# Substitutions in a nanobody designed against a DNA ligase

The target is DNA ligase from Dependentiae bacterium.

Target sequence: MNQKKSVIEPIFVVHKHNARTLHYDLRLEEAGVLKSWAIPKGPSTDPQDKRLAIQTPDHPFSYATFEGILKEGYGAGSVLLWDTGTFENLHSPQSLTSCIEKGRIAVLFHGQKMQGEYILIRTKLHHQNSWLFFKVNDEKAKIFYSITSAEPYSVISGKTTEELEKV

Starting nanobody, numbered sequentially along the chain: QVQLQESGGGLVQAGGSLRLSCAASGNLSSFRAMGWYRQAPGKEREFVAGIGGGSTTYADSVKGRFTISRDNAKNTVYLQMNSLKPEDTAVYYCAALSRSPAVFYWGQGTQVTVSS

Backbone model:
């Protein structure tokens, strides 16, 4: 009798969102939704970079397939599917929901761009729902490197933000 | 290796309906989410609809007219297109997000032509 057919790892996506200002949205699958943070400066591979991440409302999981132009409303602009992959919750068996409630998340990314261990920690240095997002110093860390500059293309279309915005 | 094959396109009168299918070869349980994009002549490819995790997402231009659905037993995703307009004329592409590795795959596309 087969006890297990497959191990399903949750997915993450990172949208590069060129709205009023450019930012990156980190989205982590949990319980059928995408838990989301807006990261104005985007992810970094340098452990010394503590990036501001603002927790935003959950998105439906199907949004993981989205790349395109949002024409109206708050957040209007282009949305590039900048990275995707699976991740591991390093505090398992504690759920990601519980980690979010406690304000400390450790994840191992298996992305096309983002790889290795990252931390999200809630902070009171800024507005409510503010977190710090940063790379752990492991074998995937890189200093003197800008992953957002070096890896500008969509993982679904191969387009840059400029190409996506062209009419 | 994963392959996606669209079908169900064709010529239809404005106001009519079509149902597109996208059959995945290989292990469909490896796909976390699937969706439809379209590309009209002389235009860039644009998102139409996505499905995954029990949720759906639609572009504003098709909301209320198109319905995406999935049959895991048949390894197939569908796009039911109602109240078609000439502006819906495009090649429709299936896209799927695989699990290991987590990458997107594209189908070959199926032509939909809506005449007035």
């Amino acid at each position: 009798m087969n006890q297990k057919k497959s191990v399903i790892e949750p997915i993450f996506v990172v949208h590069k969102h060129n709205a009023r200002t450019l930012h990156y949205d980190l989205r982590l699958e949990e319980a059928g939704v995408l838990k989301s943070w807006a990261i104005p400066k985007g992810p970094s591979t340098d452990p010394q970079d503590k990036r501001l991440a603002i927790q935003t409302p959950d998105h439906p999981f199907s949004y993981a397939t989205f790349e395109g132009i949002l024409k109206e409303g708050y957040g209007a602009g282009s949305v590039l599917l900048w990275d995707t992959g699976t991740f591991e919750n390093l505090h398992s068996p504690q759920s990601l929901t519980s980690c979010i409630e406690k304000g400390r998340i450790a994840v191992l990314f298996h992305g096309q761009k983002m790889q290795g261990e990252y931390i999200l920690i809630r902070t009171k240095l800024h507005h409510q729902n503010s977190w710090l997002f940063f790379k752990v110093n492991d074998e995937k860390a890189k200093i003197f490197y800008s992953i957002t500059s070096a890896e500008p293309y969509s993982v679904i279309s191969g387009k840059t933000t400029e190409e996506l915005e062209k009419v | 290796q994963v392959q996606l094959q669209e079908s169900g396109g064709g010529l239809v009168q404005a106001g009519g309906s079509l149902r597109l299918s996208c059959a995945a070869s290989g292990n469909l349980s490896s796909f976390r989410a699937m969706g439809w994009y379209r590309q009209a002549p002389g235009k860039e490819r644009e998102f139409v609809a996505g499905i995954g995790g029990g949720s759906t997402t639609y572009a504003d231009s098709v909301k209320g007219r198109f319905t995406i659905s999935r049959d895991n037993a048949k390894n197939t995703v569908y796009l039911q297109m109602n109240s078609l307009k000439p502006e819906d004329t495009a090649v429709y592409y299936c896209a799927a997000l695989s699990r290991s590795p987590a990458v997107f795959y594209w189908g070959q596309g199926t032509q939909v032509t809506v005449s007035s």

All structures and binding outcomes here are computed predictions, and none has been measured.

## Trial 1

Binder Ser55 changes to Asp and Thr56 to Ser, both in CDR2. Ser55 touches target Pro60 and hydrogen-bonds to Phe61 and Ser62, while the binder's Thr56 backbone bonds to target Ser62. Predicted binding increases, and this design replaces the starting one as the reference.

Asp55 keeps the serine's contacts, whereas Ser56 only grazes target Ser62. Binder Ala33 gains contact with target Phe61, and binder Arg32 loses target Glu9 and Ile11. Neither substitution can be credited alone.

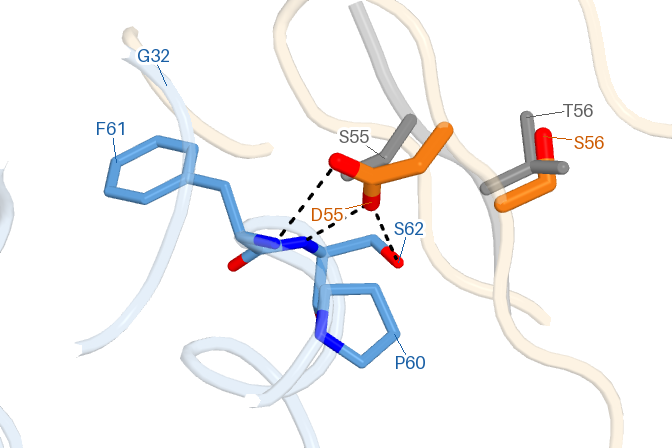
Ser55 to Asp and Thr56 to Ser, with old side chains gray, new ones orange, and target residues including Pro60, Phe61 and Ser62 blue. Each close-up shows one of several predicted models, with close polar atoms joined by dashes; the discussion ignores those that don't recur across predictions.

## Trial 2

Binder Thr57 changes to Ile in CDR2. The threonine hydrogen-bonds to target Ser62 and rests against Tyr63. With Ile57 in place, the target is predicted to be engaged far better, and the substitution joins the reference.

Ile57 gives up hydrogen bonding and packs against target Ser62 and Tyr63. In the binder's CDR3, Ala102 gains a backbone hydrogen bond to target Thr84, Phe104 meets that same residue, and Val103 reaches target Gln112. A larger nonpolar side chain probably suits the tyrosine's aromatic surface, though the CDR3 contacts may also contribute.

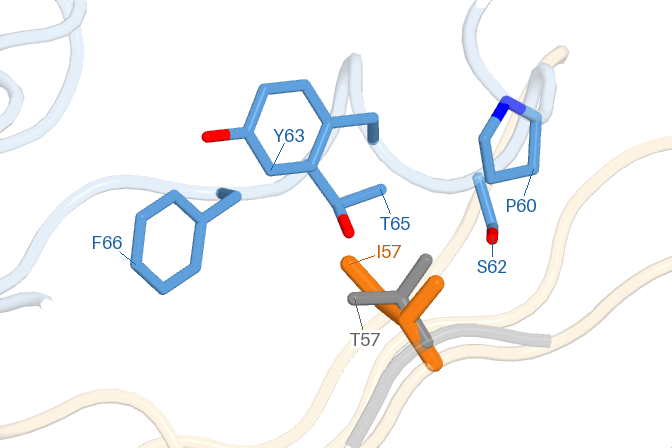
Thr57 to Ile, beside target Ser62, Tyr63 and Phe66.

## Trial 3

Binder Gly52, a CDR2 residue in faint contact with target Phe61 and Ser62, changes to Thr. In terms of predicted binding, this makes the design far inferior to the reference. The variant cannot be placed reliably on the target, perhaps because the site lacks room for a side chain or needs glycine's flexibility.

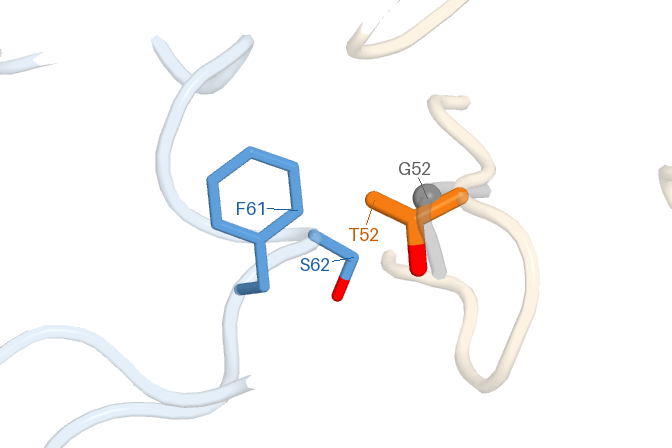
Gly52 to Thr, beside target Phe61 and Ser62.

## Trial 4

Binder Asp55, which touches target Pro60 and hydrogen-bonds to Phe61 and Ser62, changes to Leu. This substitution is predicted to strongly disfavor binding. No dependable complex emerges, plausibly because leucine's side chain cannot form hydrogen bonds.

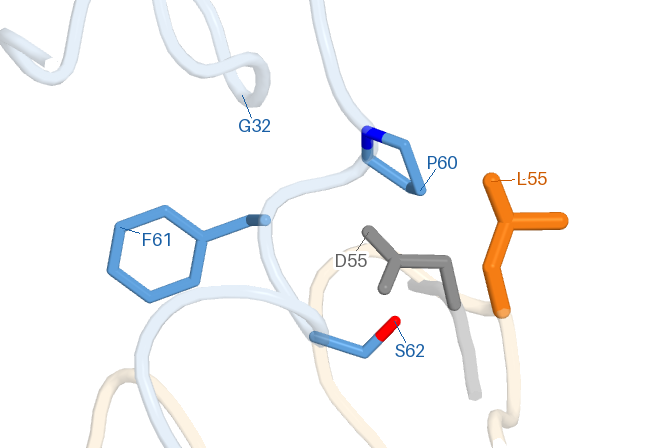
Asp55 to Leu, near target Pro60, Phe61 and Ser62.

## Trial 5

Binder Ala95, at the base of CDR3 and just brushing target Ile156, changes to Arg. Computed binding falls sharply from that of the reference. The binding geometry is uncertain, but a long, charged side chain probably fits poorly beside the nonpolar isoleucine.

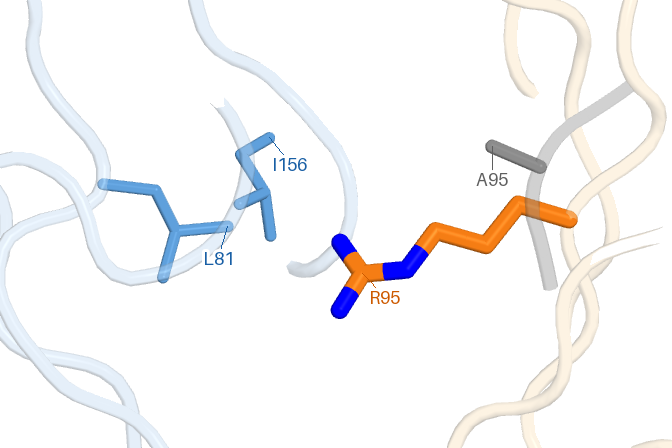
Ala95 to Arg, near target Leu81 and Ile156.

## Trial 6

Binder Arg32 changes to Lys in CDR1, and Ile57 to Leu. The arginine forms a salt bridge with target Glu29 and lies against Ile11 and Phe61; the isoleucine contacts target Ser62 and Tyr63. With both substitutions in place, modelled engagement is far worse than with the reference.

Lys32 keeps the salt bridge and packing and adds a hydrogen bond to the target's Glu9 backbone. Leu57 retains target Tyr63 but trades Ser62 for Phe66, and binder Ala102 loses its bond to target Thr84. Side-chain shape may matter even when charge and hydrophobicity are conserved, but the two effects cannot be separated.

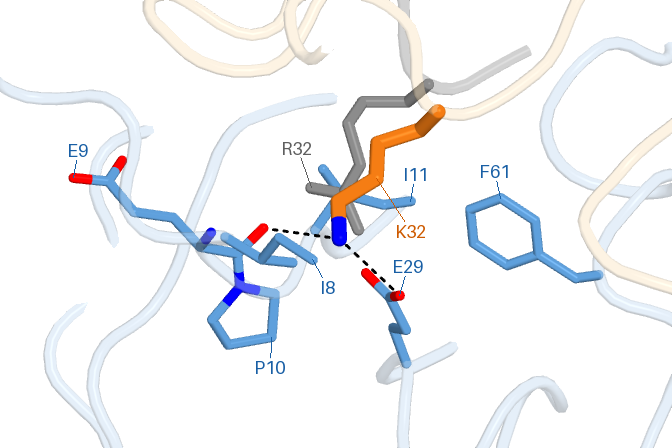
Arg32 to Lys, among target Glu9, Ile11, Glu29 and Phe61.

## Trial 7

Binder Phe104, a CDR3 residue nestled among target Thr65, Leu81, Thr84 and Ile156, changes to Asp. The result is expected to be a far weaker binder than the reference. Its position on the target is unresolved; exchanging an aromatic ring for a charge probably costs packing in this largely nonpolar patch.

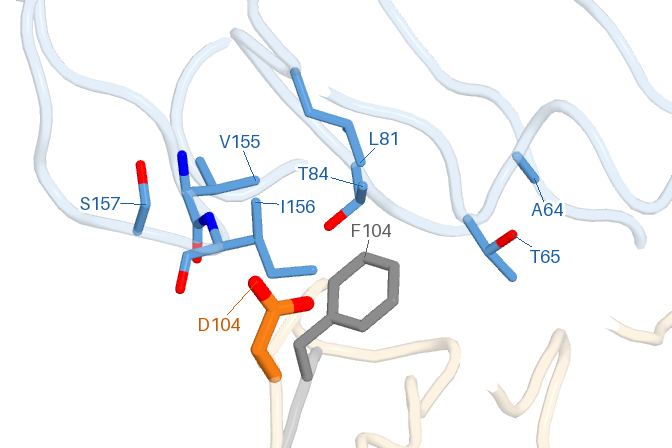
Phe104 to Asp, overlaid on the reference's pose, with target Thr65, Leu81, Thr84 and Ile156.

## Trial 8

Binder Asp55 returns to Ser and Ile57 to Thr. The outgoing residues together contact the target from Pro60 to Tyr63. The pair strongly disfavors predicted binding and yields no reliable arrangement.

Losing Ile57 probably hurts, as trial 2 implies. The variant differs from the trial 1 design only at position 55, which suggests that Asp also helps, at least alongside Ser56.

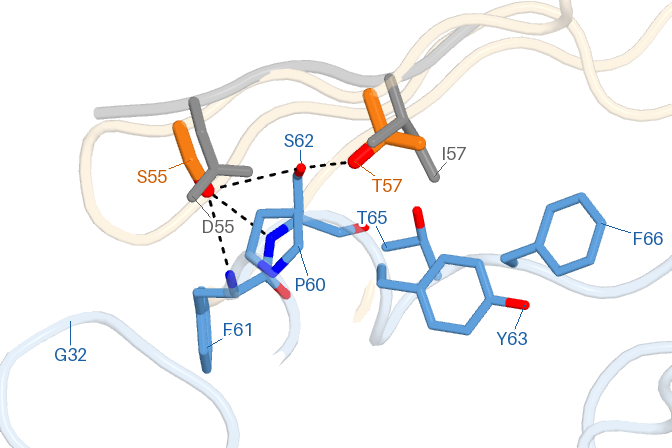
Asp55 to Ser and Ile57 to Thr, along target Pro60 to Tyr63.

## Trial 9

Binder Ala33 changes to Asn in CDR1, and Ile57 to Val. The alanine touches target Phe61, and the isoleucine touches target Ser62 and Tyr63. Predicted binding shows a large decrease, and the new contacts cannot be assigned. A polar amide beside the phenyl ring, reduced packing by the shorter valine, or both could be responsible.

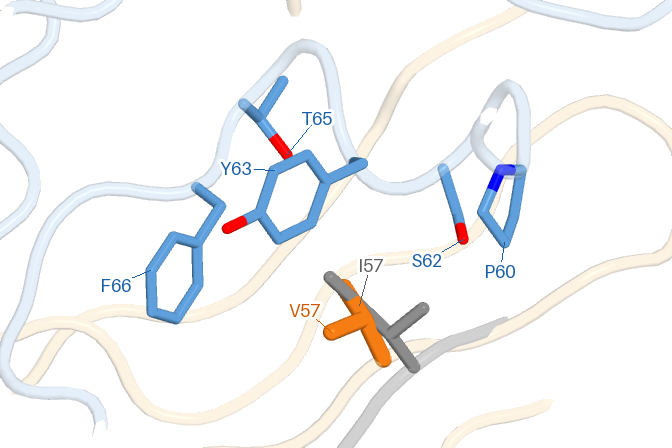
Ile57 to Val, near target Ser62, Tyr63 and Phe66.

## Trial 10

Binder Phe104 changes to Pro, removing the ring that contacts target Thr65, Leu81, Thr84 and Ile156. With proline there, the target is expected to be engaged far less well than by the reference. No trustworthy pose results. Like aspartate, proline probably cannot fill the space, and it may also distort CDR3.

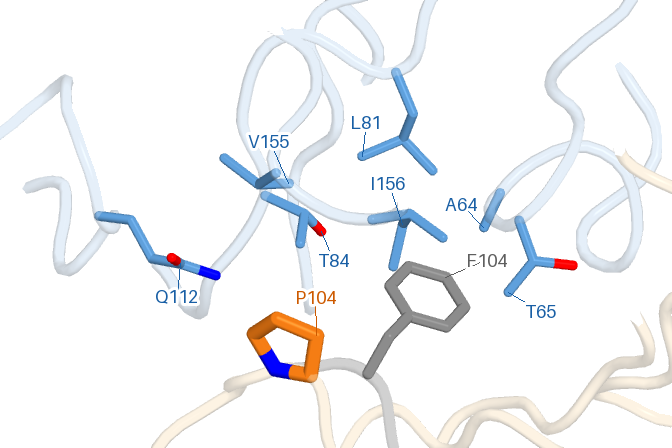
Phe104 to Pro, among target Thr65, Leu81, Thr84 and Ile156.

## Trial 11

Binder Gly52 changes to Leu and Asp55 to Ser. The glycine skims target Phe61 and Ser62, to which the aspartate hydrogen-bonds. For computed binding, the variant is far inferior to the reference, and its placement is uncertain. Crowding at position 52 would agree with trial 3, although losing Asp55 may contribute.

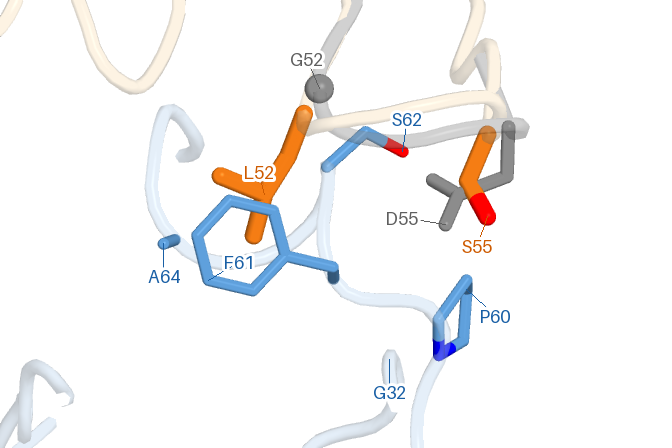
Gly52 to Leu and Asp55 to Ser, overlaid on the reference's pose, with target Pro60, Phe61 and Ser62.

## Trial 12

Binder Met34, a CDR1 residue in marginal contact with target Thr65, changes to Ala. The substitution strongly favors predicted binding and is carried into the reference.

Ala34 is similarly peripheral to target Thr65, so the contacts do not explain the gain. This position usually faces a nanobody's core, and a smaller residue might let the loops settle differently.

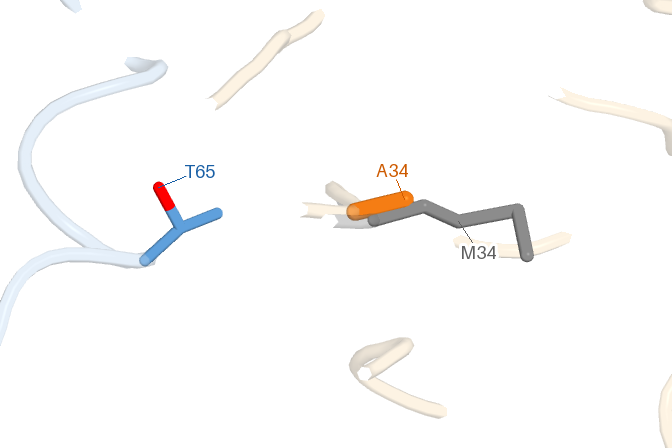
Met34 to Ala, with target Thr65.

## Trial 13

Binder Ile57, lying against target Ser62 and Tyr63, changes to Pro. Modelled binding drops far below that of the new reference, with no well-defined complex. Proline probably sacrifices isoleucine's packing while constraining the backbone.

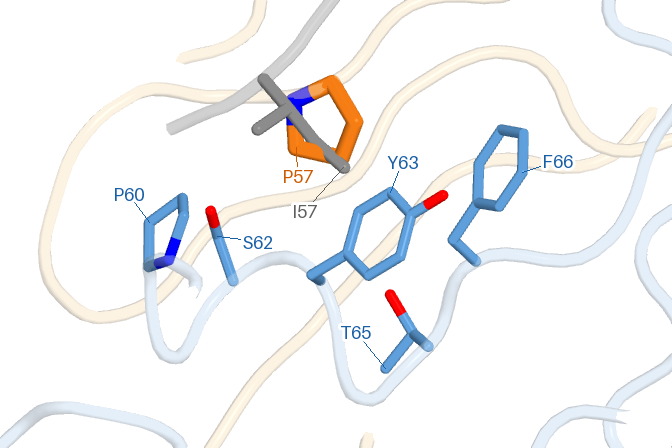
Ile57 to Pro, beside target Ser62, Tyr63 and Phe66.

## Trial 14

Binder Asp55 changes to Tyr. The aspartate packs along target Pro60 to Ser62 and hydrogen-bonds to Phe61 and Ser62. With tyrosine in place, predicted engagement is far worse than with the reference. The pose is undetermined, but as with leucine, a bulkier side chain probably cannot reproduce the close polar contacts.

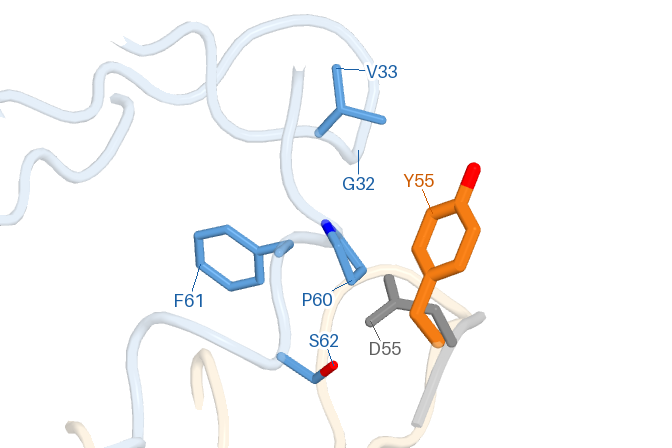
Asp55 to Tyr, near target Pro60, Phe61 and Ser62.

## Trial 15

Binder Gly52 changes to Arg and Ala102 to Val. The glycine lightly touches target Phe61 and Ser62; the alanine sits against target Gly85 and bonds through its backbone to Thr84. The pair is predicted to make the binder much weaker than the reference. No convincing interface forms in the model, and added bulk at either position could be the cause.

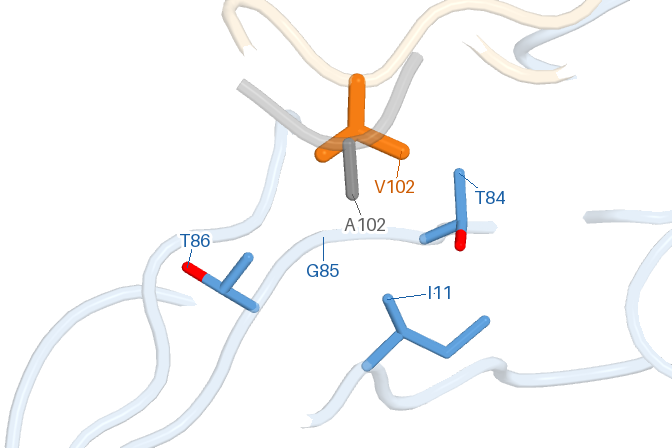
Ala102 to Val, near target Thr84, Gly85 and Thr86.

## Trial 16

Binder Ala102, which contacts target Thr84 and Gly85, changes to Glu. This CDR3 substitution strongly disfavors computed binding, and the reference stands. The variant has no reliable placement; a close approach to the target's strand probably leaves little room for a larger, charged side chain.

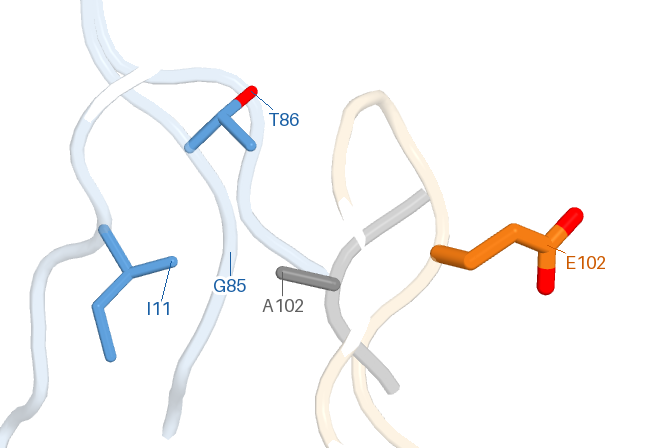
Ala102 to Glu, near target Ile11, Gly85 and Thr86.

## Final design and target preferences

The best design is that of trial 12, which carries Met34 to Ala, Ser55 to Asp, Thr56 to Ser and Thr57 to Ile. It is predicted to bind far better than the starting nanobody, through a confidently modelled interface.

Final sequence: QVQLQESGGGLVQAGGSLRLSCAASGNLSSFRAAGWYRQAPGKEREFVAGIGGGDSIYADSVKGRFTISRDNAKNTVYLQMNSLKPEDTAVYYCAALSRSPAVFYWGQGTQVTVSS

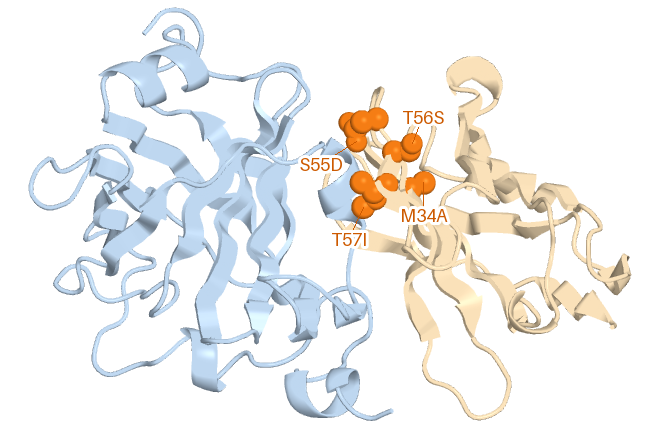
The final complex, with the target pale blue, the binder pale orange and side chains that differ from the start as orange spheres.

Along target Pro60 to Tyr63, the predictions favor a compact hydrogen-bond acceptor, Asp, at binder position 55 and nonpolar Ile at 57. They also favor aromatic Phe104 against the patch around target Leu81 and Ile156. Small residues suit binder positions 52, 95 and 102, and Ala is preferred to Met at 34 for reasons that remain unclear.

Binder Arg32 and Glu44 form salt bridges with target Glu29 and Lys159, respectively. The binder's framework aromatics Tyr37, Phe47 and Trp106 together cover target Thr65 to Glu67 and Ile156, while its Arg99 and Val103 touch target Ile8 and Gln112. None of these binder residues is varied alone, so their importance is inferred from contacts.

The predictions argue against adding bulk at binder positions 52, 95 or 102, placing large hydrophobic residues at 55, putting proline at 57, or replacing the ring at 104 with aspartate or proline.